# Loop by loop: a nanobody against a DUF5776 protein

Target, the DUF5776 domain-containing protein from *Staphylococcus equorum*: MTADKAFVTEINLNKIEGYVSHIPKSVEVIKKCKLYETISFNNDPIKTLKPGMTLDIVDLAFTDKLTPRLKTSDGYYLTANEKFVDIIN

Starting nanobody, numbered sequentially along the chain: QVQLVESGGGLVQAGGTLKLSCAASGSIDIILLMAWYRQAPGKQRELVASILINGYTYYADSVKGRFTISKDNAENTLYLRMNSLKPEDTAVYYCKAIVYGSKRSYTYWGQGTQVTVSS

Predicted structure:
Amino acid sequence: MTADKAFVTEINLNKIEGYVSHIPKSVEVIKKCKLYETISFNNDPIKTLKPGMTLDIVDLAFTDKLTPRLKTSDGYYLTANEKFVDIIN
Amino acid sequence: QVQLVESGGGLVQAGGTLKLSCAASGSIDIILLMAWYRQAPGKQRELVASILINGYTYYADSVKGRFTISKDNAENTLYLRMNSLKPEDTAVYYCKAIVYGSKRSYTYWGQGTQVTVSS
């Protein structure tokens, strides 16, 4: 019950925030960010992603705070914030 | 622990209409996103349309204006109404759901339903 109400509130806020809102086929990095093994970004990043790099995407995953993350074809995660990535298709 | 079952596929002539259904059952807390994908012979599976929990919908360019995604929240059922069908729409159509529970999301796929559009 409480998770449902908290989630609905956060989704309404994230609707305004400029996160990727569908599962793209691929993205281009437009601002330096990091690639991680987990959705929580709670361990050391695997790699720094530089502008111009492209990644193939297979899914969205959502953290315990309902922040969306992009899941790459290799099974890694990066930010879904549109300040850092552009959808290629 | 969520099951997705697609139905409504079949053989239809070009220009025809089909309505696909995807019934979700099991231990469902919150459905964050549902989507239709399709895979034609020899091609990679591609996103056709999706609907996010906040109601935002997305359509691939190839189906925009012809297909309509919708959801019945009371029945946890996803629909895809496909109008003006073309032979290139021939594919196995798969339902996808991203479901939240136990402080994380989980992705589930259905087994697919065949759509064949004859010229």
């Amino acid at each position: 019950m409480t998770a449902d109400k908290a989630f609905v509130t956060e989704i309404n806020l994230n609707k305004i925030e400029g996160y990727v809102s569908h599962i793209p086929k691929s993205v281009e990095v437009i601002k330096k960010c990091k690639l991680y093994e987990t959705i929580s970004f709670n361990n050391d990043p695997i790699k720094t992603l530089k502008p111009g790099m492209t990644l193939d995407i297979v899914d969205l995953a959502f953290t315990d705070k309902l922040t969306p993350r992009l899941k790459t074809s290799d099974g890694y995660y990066l930010t879904a914030n549109e300040k850092f990535v552009d959808i290629i298709n | 622990q969520v099951q997705l079952v697609e139905s409504g596929g079949g053989l239809v002539q070009a220009g025809g209409t089909l309505k696909l259904s995807c019934a979700a059952s099991g231990s469902i807390d919150i459905i964050l996103l549902m989507a239709w994908y399709r895979q034609a012979p020899g091609k990679q599976r591609e996103l056709v349309a999706s609907i996010l929990i906040n109601g935002y919908t997305y359509y691939a360019d190839s189906v925009k204006g012809r297909f309509t995604i919708s959801k019945d929240n009371a029945e946890n059922t996803l629909y895809l109404r496909m109008n003006s069908l073309k032979p290139e729409d021939t594919a196995v159509y798969y339902c996808k759901a991203i479901v939240y529970g136990s402080k994380r999301s989980y992705t589930y796929w259905g087994q697919g339903t065949q759509v064949t559009v004859s010229s």

The complexes shown here, and every effect on binding, come from a structure prediction model's scoring of the interface, not from experiments.

## S105A

What happens when S105, in the binder's CDR3, is replaced by alanine? Predicted binding is far weaker. In the parent sequence, the S105 side chain hydrogen-bonds to the backbone of the target's F62 and rests against that residue. With A105 the model finds no reliable placement for the binder. Alanine has no hydroxyl, so the lost hydrogen bond is a likely reason. The parent sequence stays as it was.

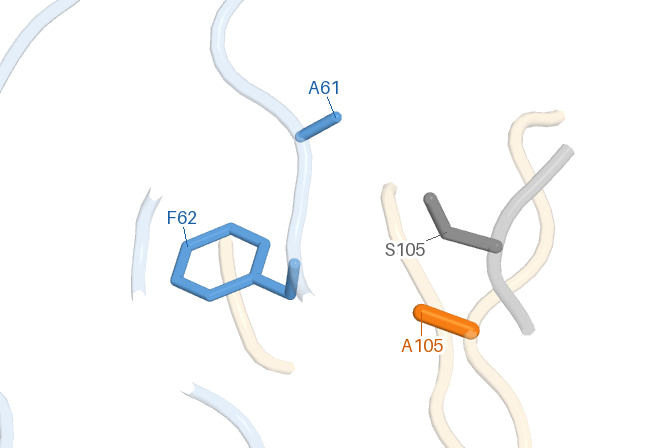
S105A beside the target's A61 and F62, with the old side chain gray, the new one orange and the target's residues blue. The close-ups each come from a single predicted structure, whose polar contacts are dashed; a bond that most other predictions lack is treated as absent in the text.

## N54Q

N54 is in CDR2 and has no steady contact with the target. Does it matter if glutamine, the same amide on a longer side chain, takes its place? The variant ranks far worse, and its predicted pose is no longer trustworthy. The contacts don't explain so large an effect. N54 stays.

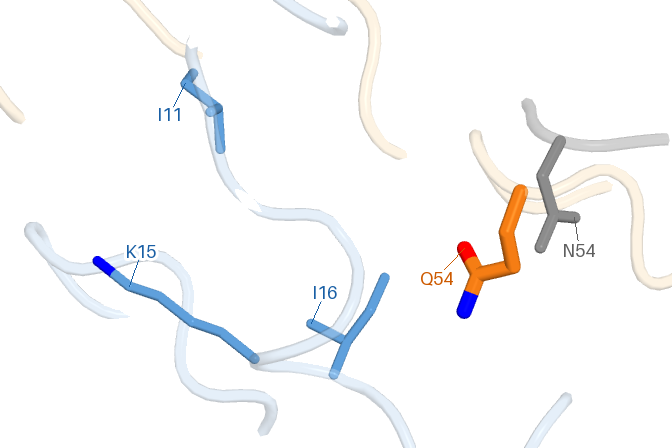
N54Q near the target's I11, K15 and I16.

## K103Y/S105M

This variant makes two replacements in CDR3: tyrosine for K103 and methionine for S105. How does the pair fare? It ranks far worse, and neither new side chain is placed with confidence. K103 had only grazed the target's T63 and D64, while S105 held F62 through its hydrogen bond. Methionine cannot make that bond from its side chain, which may account for much of the loss, as S105A alone was already damaging. What K103Y adds is unknown. Neither replacement is kept.

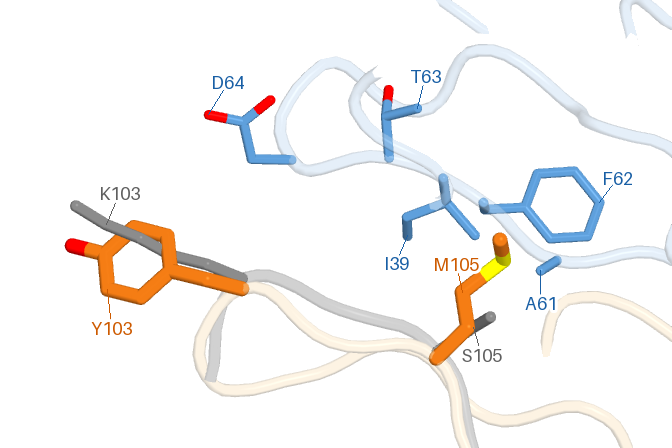
K103Y/S105M near the target's I39, A61, F62, T63 and D64, laid onto the parent pose.

## Y58H

Y58, in CDR2, lies against the target's H22. Can histidine, a smaller ring, do the same job? Predicted binding is far weaker, and the model loses its confident pose. Histidine probably covers less of H22 than tyrosine does. Y58 remains in the parent sequence.

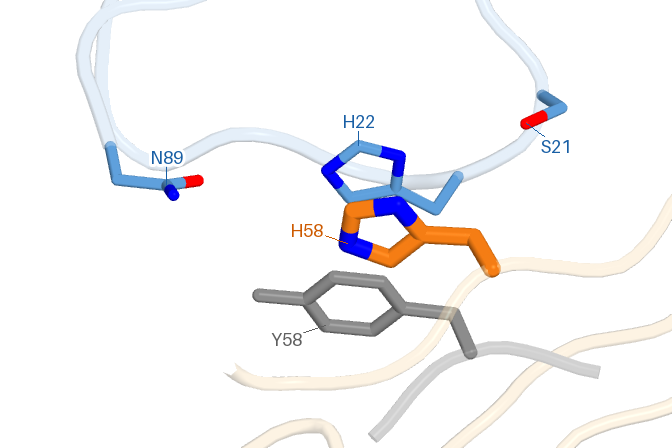
Y58H beside the target's S21, H22 and N89.

## Y56N

Nearby in CDR2, Y56 covers the target's S21. What if it becomes asparagine? The variant ranks worse, a plain loss but not among the largest. N56 makes no steady contact with the target, probably because it is too small to replace the tyrosine ring. The parent sequence is unchanged.

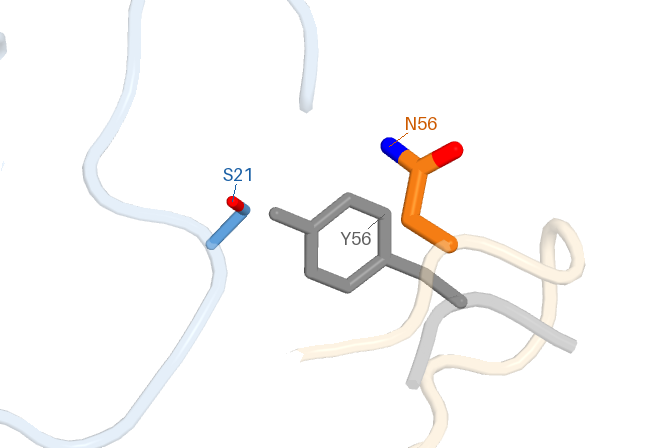
Y56N beside the target's S21.

## I30W/Y100M

Here two loops change together: I30 in CDR1 becomes tryptophan, and Y100 in CDR3 becomes methionine. What does the pair do? Predicted binding is stronger, so both replacements enter the parent sequence. W30 reaches the target's D4, F7 and V8, where I30 touched only D4. M100 gives up tyrosine's hydrogen bond to the backbone of D64 and its contact with L66, resting on D64 instead. The larger aromatic surface at position 30 could be helping, but the pair alone cannot show which replacement deserves the credit.

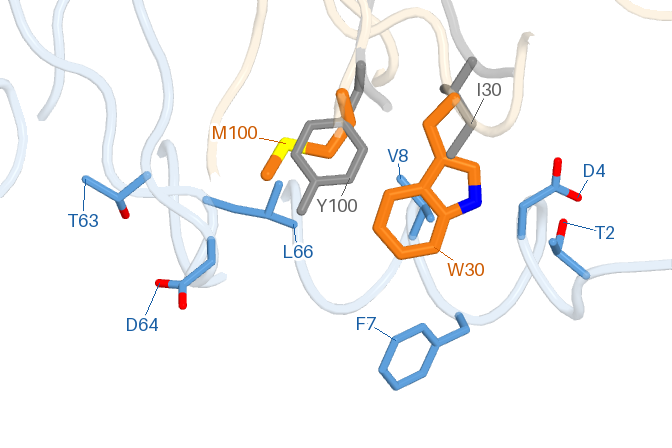
I30W/Y100M near the target's T2, D4, F7, V8, T63, D64 and L66.

## L32Q/L52K

What if two leucines turn polar, with glutamine at L32 in CDR1 and lysine at L52 in CDR2? The variant ranks far worse, with no dependable pose. L32 had been packed against the target's F62 and L66, and L52 against S21. Putting polar or charged groups where greasy ones sat is a plausible cause, though the two effects cannot be separated. Both leucines stay.

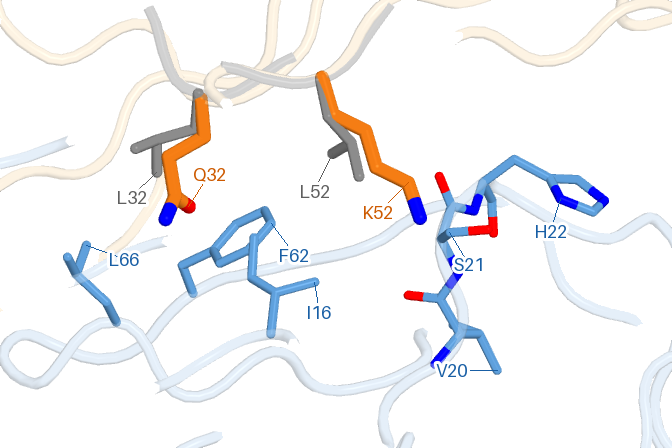
L32Q/L52K near the target's I16, V20, S21, H22, F62 and L66, laid onto the parent pose.

## I98R/T107S

In CDR3, I98 becomes arginine and T107 becomes serine. Does the interface tolerate both? Predicted binding is far weaker, and confidence in the pose is gone. I98 had nestled against the target's L60 and F62, while T107 hydrogen-bonded to D59. Serine keeps a hydroxyl, so the charged arginine in a greasy spot is the likelier culprit, but the pair doesn't prove it. The parent sequence keeps I98 and T107.

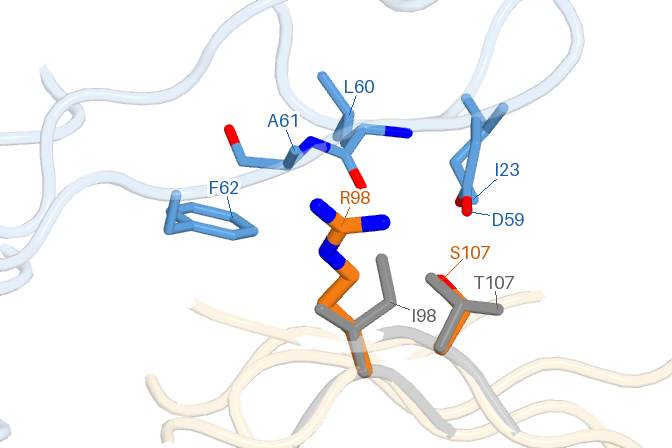
I98R/T107S near the target's I23, D59, L60, A61 and F62, laid onto the parent pose.

## I53F/S105R

I53 in CDR2 touches the target's V8 and N12. What follows when it becomes phenylalanine while S105 in CDR3 becomes arginine? The variant ranks far worse, and neither residue is placed reliably. In the current parent sequence, S105 holds F62 twice over, through its side chain and through a hydrogen bond between the two backbones. Arginine is much bulkier than serine and may not fit there. I53F can't be judged from this pair, and neither replacement is carried forward.

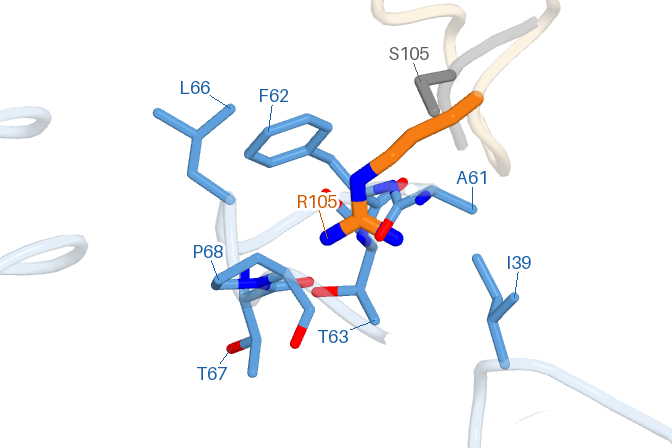
The S105R part of the variant near the target's I39, A61, F62, T63, L66, T67 and P68, laid onto the parent pose.

## M100Y

Does putting tyrosine back at position 100, with W30 still in place, help or hurt? Predicted binding is far weaker. Y100 does regain its hydrogen bond to the backbone of the target's D64 and its contact with L66. Its CDR3 neighbors pay for it: K103 and S105 lose backbone hydrogen bonds to D64 and F62, and R104 leaves I39. The bulkier ring may be pushing the loop out of place. M100 stays.

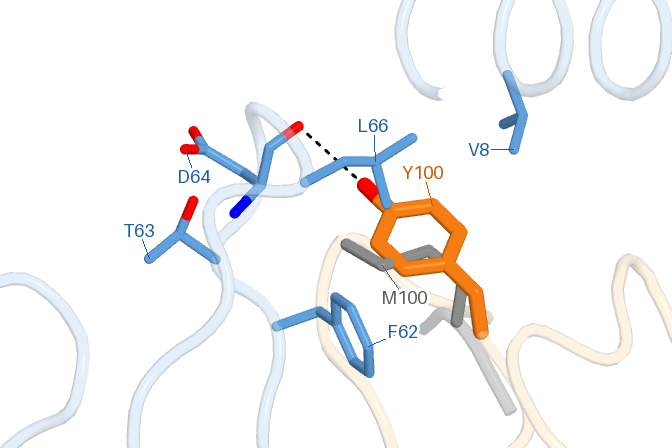
M100Y near the target's V8, F62, T63, D64 and L66.

## Y58T

Y58 still covers the target's H22. Is threonine, which keeps a hydroxyl but has no ring, enough? The variant ranks far worse, without a confident pose. As with histidine, the likely problem is a side chain too small to cover what tyrosine covers. Y58 is retained.

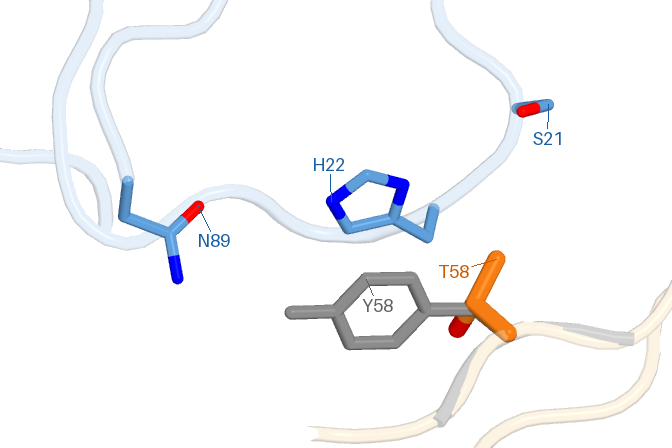
Y58T near the target's S21, H22 and N89, laid onto the parent pose.

## W30R/K96H

What happens when W30 in CDR1 becomes arginine and K96 in CDR3 becomes histidine? Predicted binding is far weaker, and the pose falls apart. W30 had touched the target's D4, F7 and V8. K96 had paired its positive charge with D59, hydrogen-bonded to the backbone of V58 and rested on I23. Histidine is mostly uncharged at neutral pH, so a weakened salt bridge may contribute, but the two replacements can't be told apart. Neither is kept.

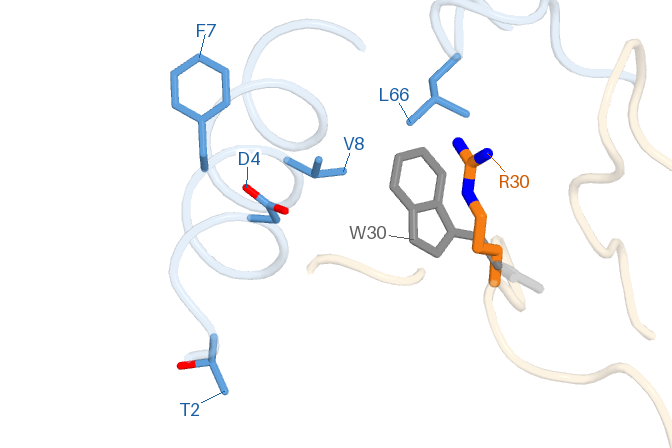
The W30R part of the variant near the target's T2, D4, F7, V8 and L66.

## S105R

How does arginine at position 105 fare without a second replacement? It ranks far worse, again with no dependable pose. So S105R is enough by itself to spoil the predicted interface, whatever I53F did earlier. Arginine's size and charge seem ill suited to the place beside the target's F62. S105 stays.

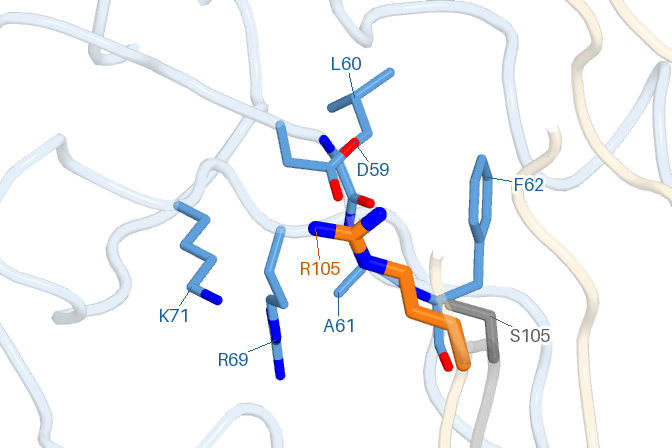
S105R near the target's D59, L60, A61, F62, R69 and K71, laid onto the parent pose.

## R104G/S105A

Two neighbors in CDR3 shrink together, R104 to glycine and S105 to alanine. What does the model make of it? Predicted binding is far weaker, and the pose is lost. R104 had leaned on the target's I39, and S105 had bonded to F62. Losing the serine hydroxyl is a likely cause, given the earlier result for S105A, but the share due to R104G is open. The parent sequence is unchanged.

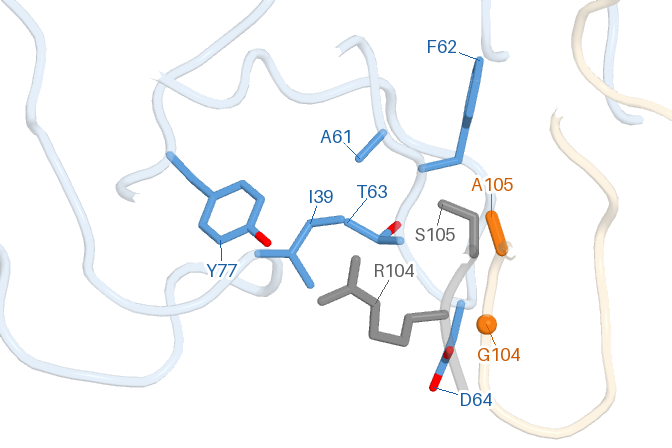
R104G/S105A near the target's I39, A61, F62, T63, D64 and Y77.

## W30I

What if W30 goes back to the isoleucine of the starting nanobody, while M100 stays? The variant ranks better and becomes the new parent sequence. That is surprising from the contacts: W30 had touched the target's D4, F7 and V8, while I30 holds nothing steadily. I53 also leaves V8, though N54 now reaches I16. Perhaps the big aromatic ring was a strained fit.

This also settles an earlier question. The new parent sequence differs from the start only by Y100M, so that replacement improves the prediction without W30.

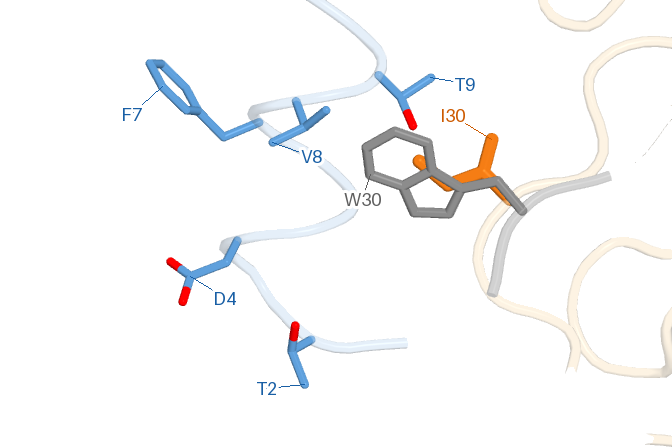
W30I near the target's T2, D4, F7, V8 and T9.

## L52E

L52, in CDR2, rests on the target's I16 and S21. Can a negatively charged glutamate take its place? Predicted binding is far weaker, with no reliable pose. A charge beside greasy I16 is a probable reason. L52 stays.

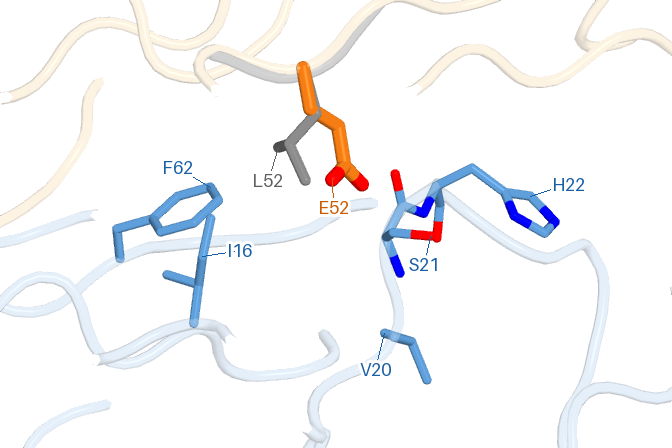
L52E near the target's I16, V20, S21, H22 and F62, laid onto the parent pose.

## R104G

What does glycine at position 104 do when S105 is left alone? The variant ranks better, and G104 joins the parent sequence. On contacts it looks like a loss: R104's hold on the target's I39 fades to a light touch, M100 moves off D64, and K103 loses its backbone hydrogen bond to D64. The contacts don't explain the gain, though a residue without a side chain may let the loop settle more easily.

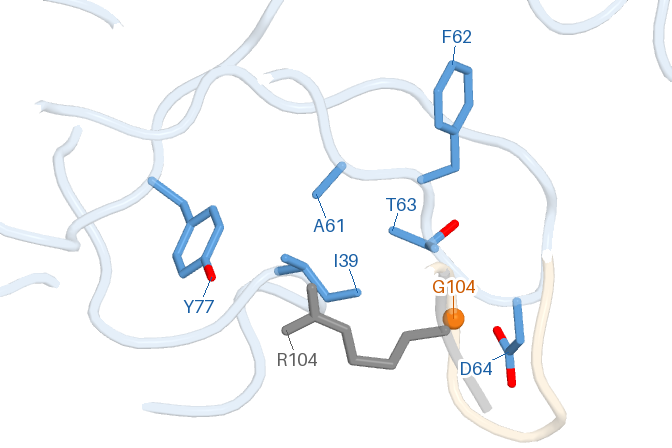
R104G near the target's I39, A61, F62, T63, D64 and Y77.

## L52S/I98T

Finally, L52 in CDR2 becomes serine and I98 in CDR3 becomes threonine. Are smaller, more polar side chains acceptable here? The variant ranks far worse. S52 has no steady contact, where L52 held the target's I16 and S21. T98 keeps F62 but loses L60, and N54 lets go of I16. Less greasy surface is a fair explanation, shared between the two replacements in unknown proportion. The parent sequence stands.

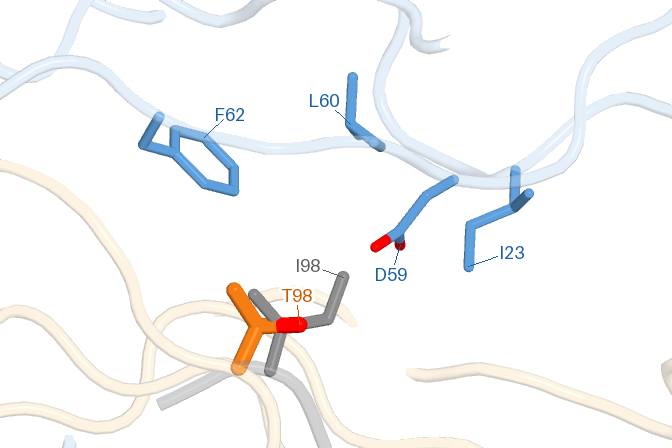
The I98T part of the variant near the target's I23, D59, L60 and F62.

## The resulting design

The best design is the starting nanobody with Y100M/R104G, and its predicted binding is far stronger than the start's.

Final sequence: QVQLVESGGGLVQAGGTLKLSCAASGSIDIILLMAWYRQAPGKQRELVASILINGYTYYADSVKGRFTISKDNAENTLYLRMNSLKPEDTAVYYCKAIVMGSKGSYTYWGQGTQVTVSS

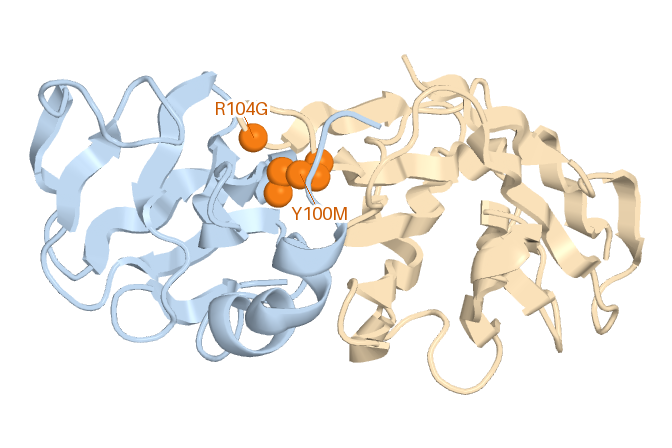
The whole final complex, with the target pale blue, the binder pale orange and the side chains that differ from the start as orange spheres.

## What this target wants from a binder

The predictions favor a small hydroxyl side chain at position 105, next to the target's F62. Alanine and arginine each fail there alone, and methionine fails in a pair. Position 58 wants a full tyrosine against H22, since histidine and threonine both fall short. Y56 is worth keeping over S21.

Position 52 calls for a greasy side chain near I16 and S21. Glutamate fails alone, and lysine and serine fail in pairs. I98, against L60 and F62, appears to need the same character, but it was changed only alongside other residues. The same caution covers L32 on F62, K96 with its salt bridge to D59, and T107 with its hydrogen bond to D59: keeping them is sensible, not proven. N54 should stay asparagine rather than glutamine.

In CDR3, methionine is favored over tyrosine at 100, and glycine over arginine at 104. At position 30, isoleucine is favored over tryptophan once M100 is present. In all three cases the preferred residue gives up some contacts, so adding contacts is not a reliable goal here. The safer course is to avoid bulk at 105, charge at 52, and any replacement that disturbs how CDR3 lies along F62.